User: A methionine sits midway along a strand of my target, the thioesterase domain-containing protein from Mycolicibacterium mucogenicum. How does this 79-residue minibinder meet it?
Target: MASSTLAIEVLQQRYDDAVTATNGLGIAARLLEFSPGRLTVTASLDRFVRPGGTIPGPVQVTLVDGLSWLLLVAHMPEGADAYTTDMSVQFLRAVPLGEVTATLVIERLGSSRAVVTTVIAPLQDPDHAIAHLVLGFALRGNRPSS
Starting binder: MDDDYLYSINIRQDDDELDDEDAQAKFTVEIEPPDDGEGITKETVEKIEKELLEKIEEKKPTSLFEVFALLAEVMYRFF

Predicted complex (target, then binder):
């Protein structure tokens, strides 16, 4: 009982449940590291490949939106929630086949608003980001601060 | 596929009154094509935005997630 940090396996189960609840719209991901304000995952977007051999950039937003929610609620009281209110996305390079990593950071977590940034890169080429995302959220039930 | 895949999307939910049952959620969508014009043109962006606005009016999404899902559907037809 050395740690008070939420176990990554519990967080993984919560994410899997959330993906199931989206009726097939969510994107599976495997959580690699979780620490205060930070989440790193890996995922494959290969199932979205088009007949021409490319993966549409916007599917990255679907992945990051769900993971941002997970990261935020993990830092909030039980029963709290977060709703995306804005997003800004830069698509830098084509999405490759195979696994990508997404590294999410809480940039702000106030009583009513939050901001999460994400960098996505190929798992095998982590220095060459393929997208940068900034998502803004409205919060409900995050009462500890004012 | 270098420069012609560079584009950006900004979507925000405009001021809404979450407890106002008569208020309809409103969204601003901005798509910026790449400088070199490869792939997506300003004319295509205008068509995408028009179709997205029509879908928003029809489907009346209540969250930005739903708006982006609609945008992805629309953009799939153009790419």
């Amino acid at each position: 009982m050395a740690s008070s940090t939420l176990a990554i396996e519990v967080l993984q189960q919560r994410y899997d449940d959330a993906v199931t609840a989206t009726n097939g719209l969510g994107i599976a991901a495997r959580l690699l590291e979780f620490s205060p304000g930070r989440l790193t995952v890996t995922a494959s977007l290969d199932r979205f490949v088009r007949p021409g051999g490319t993966i549409p950039g916007p599917v990255q937003v679907t992945l990051v939106d769900g993971l941002s929610w997970l990261l935020l609620v993990a830092h909030m009281p039980e029963g709290a929630d977060a709703y995306t209110t804005d997003m800004s996305v830069q698509f830098l390079r084509a999405v490759p086949l195979g696994e990508v990593t997404a590294t999410l950071v809480i940039e702000r977590l106030g009583s009513s608003r939050a901001v999460v940034t994400t960098v996505i890169a190929p798992l095998q080429d982590p220095d060459h980001a393929i997208a940068h995302l900034v998502l803004g959220f409205a919060l409900r039930g995050n009462r500890p601060s004012s | 596929m270098d420069d012609d895949y560079l584009y950006s999307i900004n979507i925000r939910q405009d001021d809404d009154e979450l407890d106002d049952e008569d208020a309809q959620a409103k969204f601003t969508v901005e798509i910026e094509p790449p400088d070199d014009g490869e792939g997506i043109t300003k004319e295509t962006v205008e068509k995408i935005e028009k179709e997205l606005l029509e879908k928003i009016e029809e489907k009346k999404p209540t969250s930005l997630f739903e708006v982006f899902a609609l945008l992805a559907e629309v953009m799939y037809r153009f790419f």

Reply: All structures and binding effects here are computed predictions, not measurements. That methionine is target M87. The binder's first strand pairs with the target strand running from T85 to F91, and binder I11 and F68 both touch M87. The binder's second helix also lies against target L25, P58, V61, T62 and D65, and reaches the R50 loop.

User: The starting binder is the parent sequence, and each round tests swaps on the best binder so far. Should Y7E, I11F, F65L and F79M go into affinity maturation?

Reply: No; they are predicted to undermine binding severely, and no reliable complex emerges. In the parent sequence, Y7 lies against target F91 and I11 against M87. Charged glutamate may suit the first spot poorly and a bulky ring may crowd the second, but no single swap can be blamed.

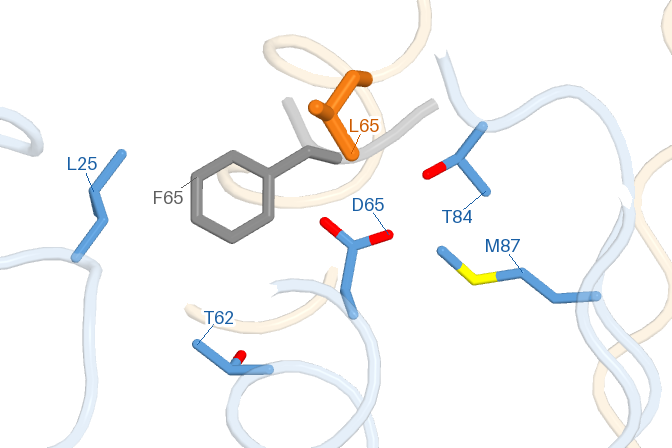
F65L near target L25, T62 and D65, with the old side chain gray, the new one orange and target residues blue. Dashes in these pictures mark polar contacts in a single prediction; the discussion ignores those that don't recur across predictions.

User: Do Y5W, Q13L, L18F and F68M make the binder less effective?

Reply: No; it is predicted to be about equally effective, so the parent sequence stays. W5 still touches target A94, and F18 only grazes Y83. L13 keeps the backbone hydrogen bond to target T85, while flexible, nonpolar M68 covers P58, V61 and M87 as phenylalanine does.

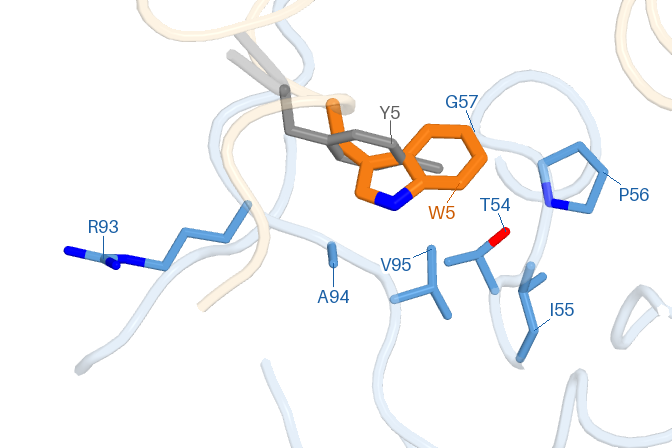
Y5W near target P56, R93 and A94.

User: After M1F, Y7H, F65Y and F68Y, how well does it bind?

Reply: Less well, by prediction, so these are dropped. With no dependable pose, the cause is uncertain. Histidine offers target F91 a smaller, more polar ring, and the tyrosines add hydroxyls where the binder's phenylalanines meet target L25, V61 and M87, which could be costly if they are buried.

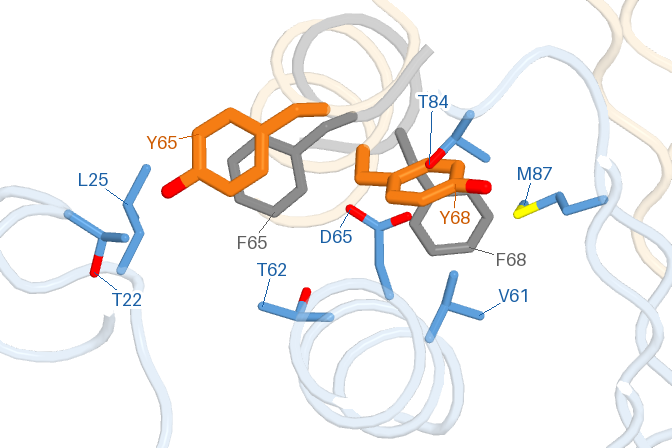
F68Y and F65Y among target L25, V61, D65 and M87.

User: Tell me plainly whether L6F with F68W helps or harms.

Reply: Neither, really, in the prediction, and the pair is not kept. F6 adds target Q90 to its L92 contact. W68 reaches target F91 and hydrogen-bonds to the P58 backbone, but binder I11 stops touching M87, so gains and losses may cancel.

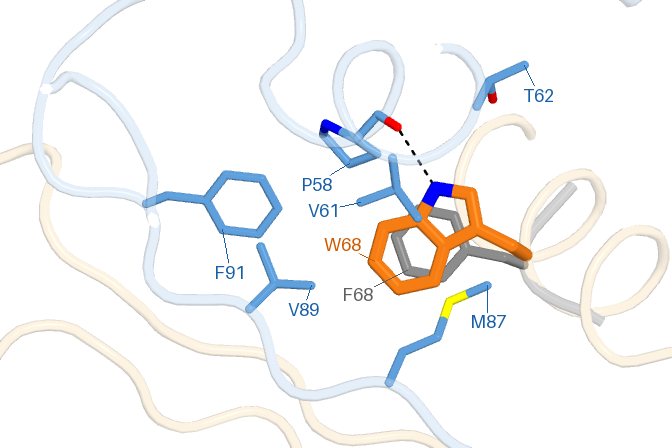
F68W among target P58, V61, M87 and F91.

User: Are R12T and Q13N worth carrying forward?

Reply: No; they are expected to weaken binding, and the binder's placement becomes uncertain. In the parent sequence, R12 rests on target D86 and the Q13 backbone bonds to T85. Losing a positive charge beside that aspartate could matter, as could asparagine's weaker taste for strands.

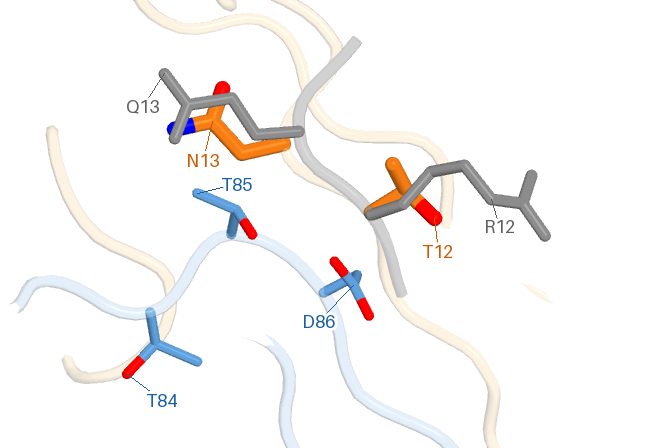
Q13N and R12T beside target T84, T85 and D86.

User: Do Y7F and A72Y render it less effective?

Reply: No, more effective by prediction, and this becomes the parent sequence. F7 keeps tyrosine's backbone bond and packing with target F91. Where A72 only brushes target P58, Y72 spreads over F48, P56 and V59, and binder I9, F65 and F68 gain contacts too. Covering that nonpolar patch is the likelier cause, though neither swap is tested alone.

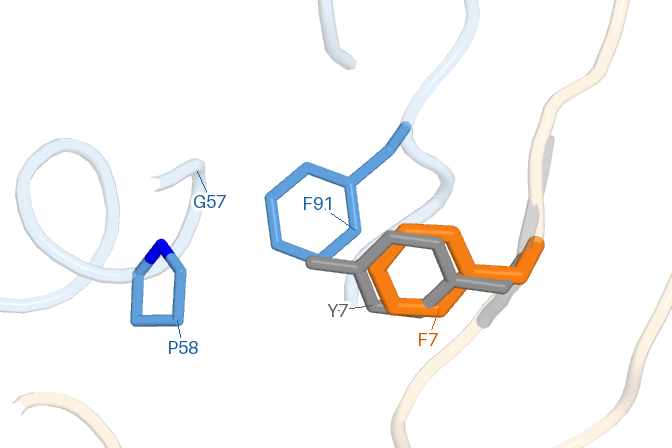
Y7F beside target G57, P58 and F91.

User: How does it bind after F7Y, D19I, K59H and M75F?

Reply: Probably better, the prediction says, so all four enter the parent sequence. The contacts do not explain why. Restored Y7 meets target F91 as before, F75 takes over methionine's place on P58, and binder positions 19 and 59 stay clear of the target. An aromatic ring may simply fit proline's face better.

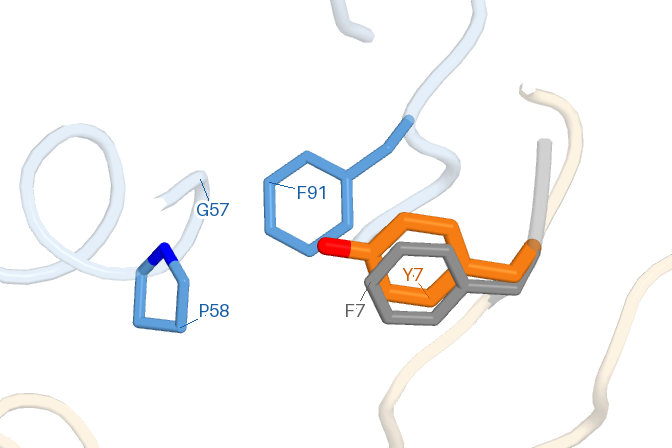
F7Y beside target G57, P58 and F91.

User: Plainly, do S8V, F68K, F75K and F79I help or harm?

Reply: They harm predicted binding badly, leaving no credible complex, and are discarded. Binder F68 covers target V61 and M87, and F75 covers P58. Lysines there would put charge against nonpolar surface, a plausible cause, though the other swaps may contribute.

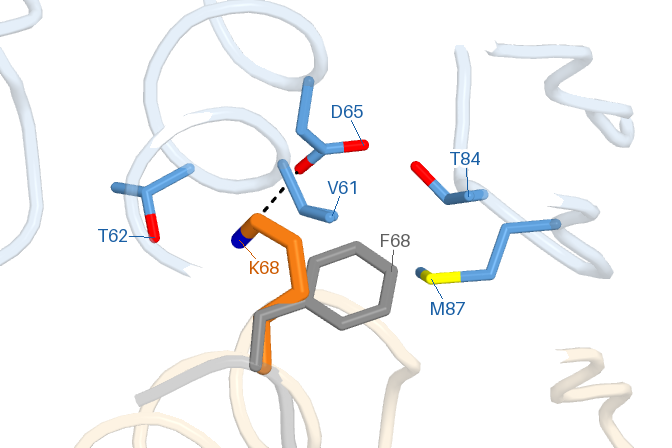
F68K among target V61, D65, T84 and M87.

User: Should D2N, L71D, Y72H and Y76F advance?

Reply: No; the predicted loss is large, and the binder finds no settled position. Aspartate replaces a leucine lying on target P58, and histidine shrinks the ring covering F48 and P56; either could spoil the helix's fit. Binder Y76 bonds to target R50 through backbone, so its hydroxyl is a less obvious suspect.

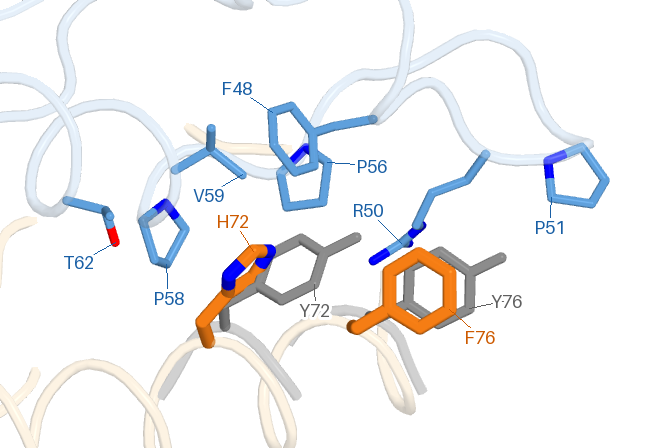
Y72H and Y76F near target F48, R50, P56 and P58.

User: Do F65T and F68L make it less effective?

Reply: No; computed binding is about equal, and the parent sequence stands. Binder position 65 gives up target T22 and L25 but gains a hydrogen bond to target D65, while binder Y72 picks up L25. L68 keeps target V61, D65 and M87, losing T84. Neither position seems to require a ring.

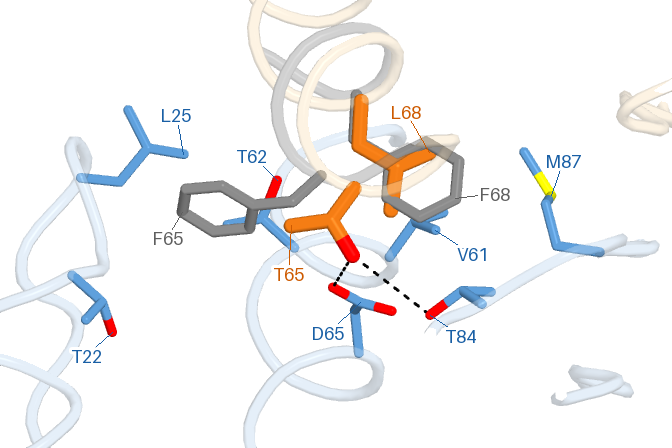
F68L and F65T among target L25, V61, D65 and M87.

User: How well does it bind after I9L, N10R, R12P and L64W?

Reply: Far less well, by prediction, with no trustworthy pose, so none is kept. Proline lacks a backbone NH and may distort the strand opposite target D86. Arginine may forfeit binder N10's hydrogen bond to target S88, and tryptophan could overfill L64's place against T84, T85 and D86.

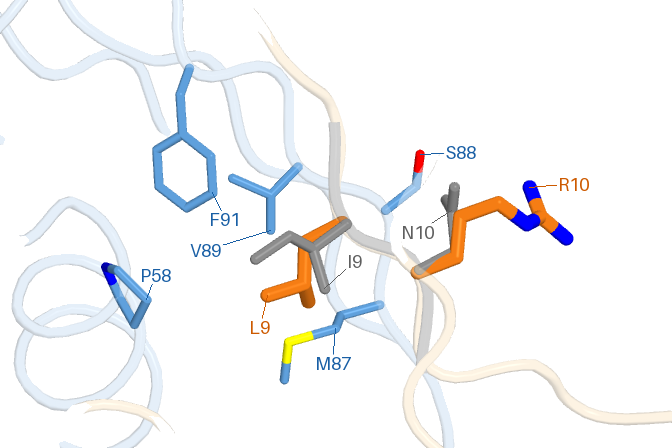
I9L and N10R near target M87, S88, V89 and F91.

User: Do S8K and G39E help or harm?

Reply: Neither, as modelled, so the parent sequence is unchanged. K8 rests on target Q90 just as serine does, and binder position 39 has no lasting target contact before or after.

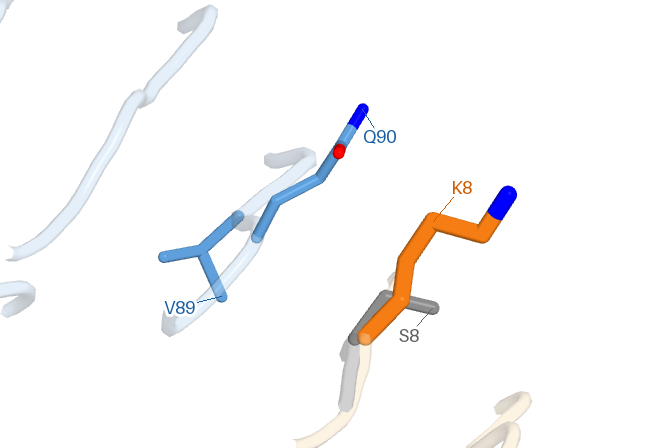
S8K beside target V89 and Q90.

User: Should I9F, R12L, L71W and F75M go into maturation?

Reply: No; they are predicted to undermine binding greatly. Binder I9 touches target M87, V89 and F91, whereas F9 packs only against M87, though its backbone bond survives. W71 extends from target P58 to V61 and F91, and binder F68 loses T84. L12 and M75 keep their partners. The enlarged side chains may be competing for the same space.

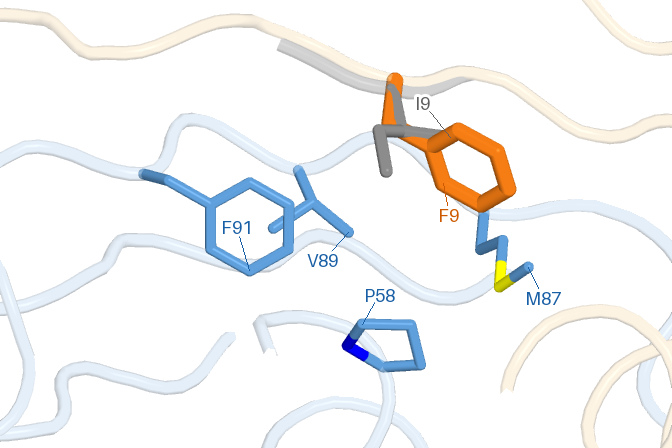
I9F among target P58, M87, V89 and F91.

User: Do I11W, R12Q, L64A and F75M render it less effective?

Reply: Yes, much less by prediction, and they are set aside. No convincing complex forms, so I can only infer that tryptophan crowds I11's spot on target M87, or that alanine leaves a gap where L64 meets T84, T85 and D86.

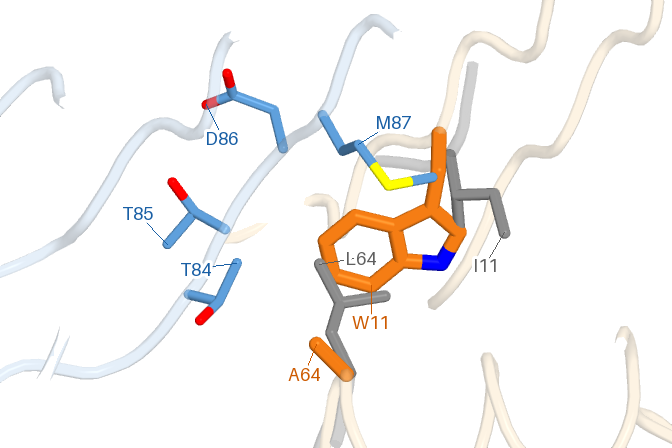
I11W and L64A beside target T84, T85, D86 and M87.

User: How does it fare after L64K and F68L?

Reply: Predicted binding is far weaker, so the parent sequence stays. K64 forms a salt bridge with target D65 but abandons T85 and D86. L68 trades target D65 and T84 for T62, and binder I9 loses V89. Since F68L is tolerated alongside F65T, lysine is the stronger suspect: its salt bridge apparently cannot repay the lost packing.

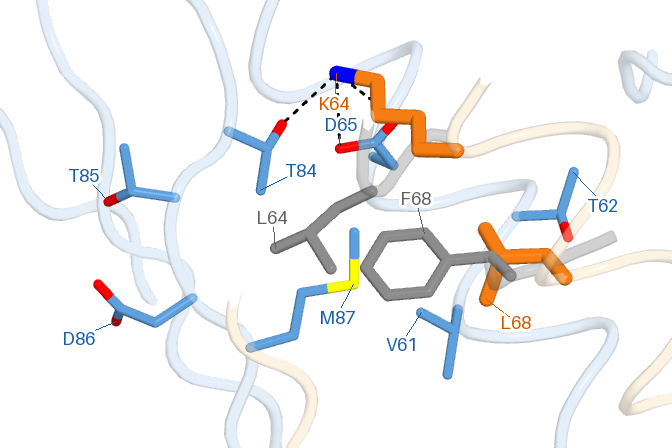
F68L and L64K near target V61, D65, T84 and M87.

User: Tell me plainly whether S8K, D16P, F65T and E66Q help or harm.

Reply: They help predicted binding, and all join the parent sequence. T65 again trades target T22 and L25 for a hydrogen bond to target D65, with binder Y72 taking up L25. K8 stays on target Q90, binder N10 loses packing on S88, and P16 and Q66 make no steady contact. S8K and F65T each appear in earlier neutral rounds, so the contacts leave this gain unexplained.

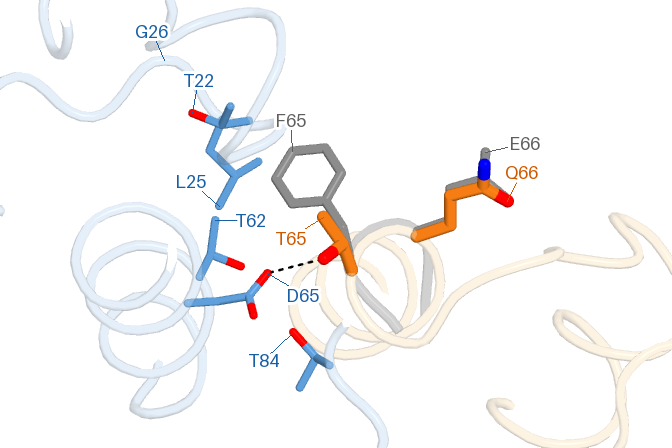
F65T and E66Q near target T22, L25, T62 and D65.

User: Should Y5F and L71M be added?

Reply: They are optional; predicted binding is essentially unaffected, and they are left out. Either ring at binder position 5 only skims the target around F91 and L92. M71 keeps target P58 and adds V61, so another flexible nonpolar chain seems to fit.

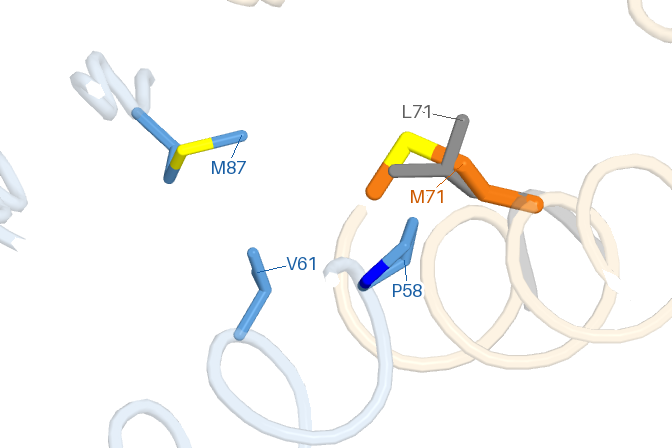
L71M near target P58, V61 and M87.

User: Do K8N, I9P, L64A and Y72M make it less effective?

Reply: Yes; modelled binding drops sharply, with no reliable pose, and they are rejected. Proline cannot donate a backbone hydrogen bond where I9 pairs with target V89. Alanine shortens L64, and methionine replaces the ring spanning target L25, F48 and P56. Any of these might suffice.

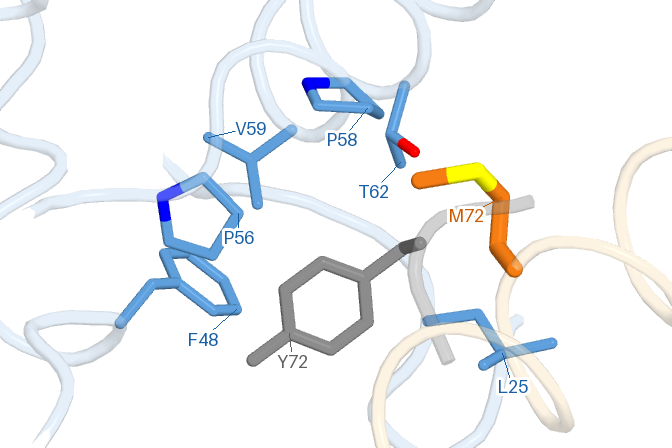
Y72M among target L25, F48, P56 and P58.

User: How well does it bind after Y5W, N10D, F75M and F79W?

Reply: Probably less well, as computed, so these are not kept. W5 remains peripheral, D10 keeps the hydrogen bond to target S88, M75 stays on P58, and W79 keeps backbone bonds to R50 and T54. Binder I9 does lose target M87, but the contacts explain little else.

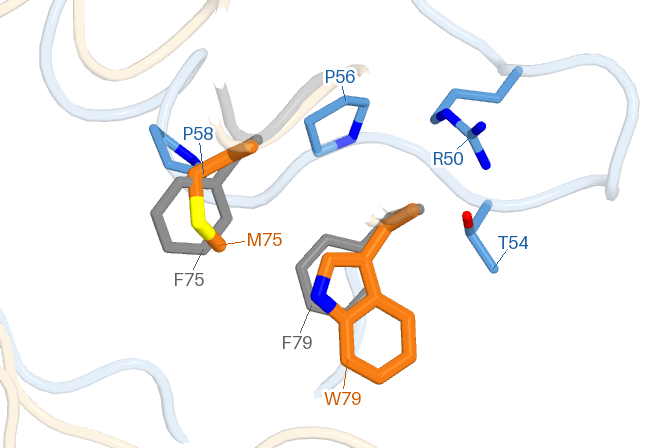
F79W and F75M near target R50, T54, P56 and P58.

User: Which design is best overall?

Reply: The parent sequence carrying S8K, D16P, D19I, K59H, F65T, E66Q, A72Y and M75F. It is predicted to bind far better than the start, with a confidently modelled interface.
Final binder: MDDDYLYKINIRQDDPELIDEDAQAKFTVEIEPPDDGEGITKETVEKIEKELLEKIEEHKPTSLTQVFALLYEVFYRFF

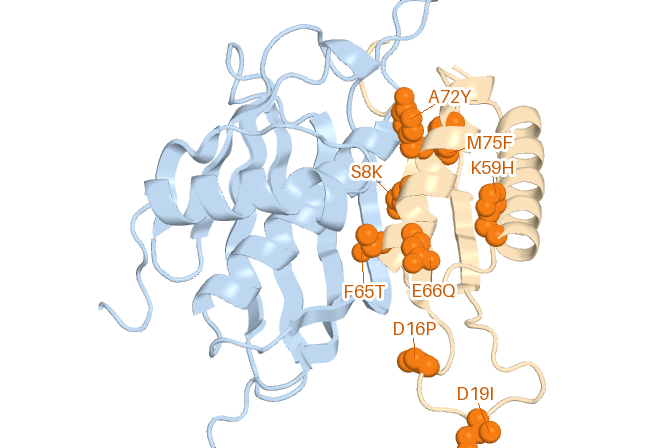
The final complex, with the target pale blue, the binder pale orange and side chains that differ from the start as orange spheres.

User: What does this target want from a binder?

Reply: The predictions favor a strand whose positions 7, 9, 11 and 13 pair by backbone with target F91, V89, M87 and T85. They favor tyrosine or phenylalanine at binder position 7 and isoleucines at 9 and 11, with N10 bonding to target S88 and R12 beside D86.

On the binder's helix, they favor leucine at 64 against target T84 to D86, a nonpolar residue at 68 over V61 and M87, and leucine or methionine at 71 on P58. Y72 covers target L25, F48 and P56, and F75 lies on P58. Binder position 65 accepts phenylalanine or a threonine bonding to target D65, while Y76 and F79 hold the R50 loop through backbone bonds.

They disfavor prolines in the pairing strand, large rings at binder positions 9 and 11, charges at 7, 64, 68, 71 or 75, and smaller residues at 64 or 72. These warnings come from grouped swaps, so each is an inference.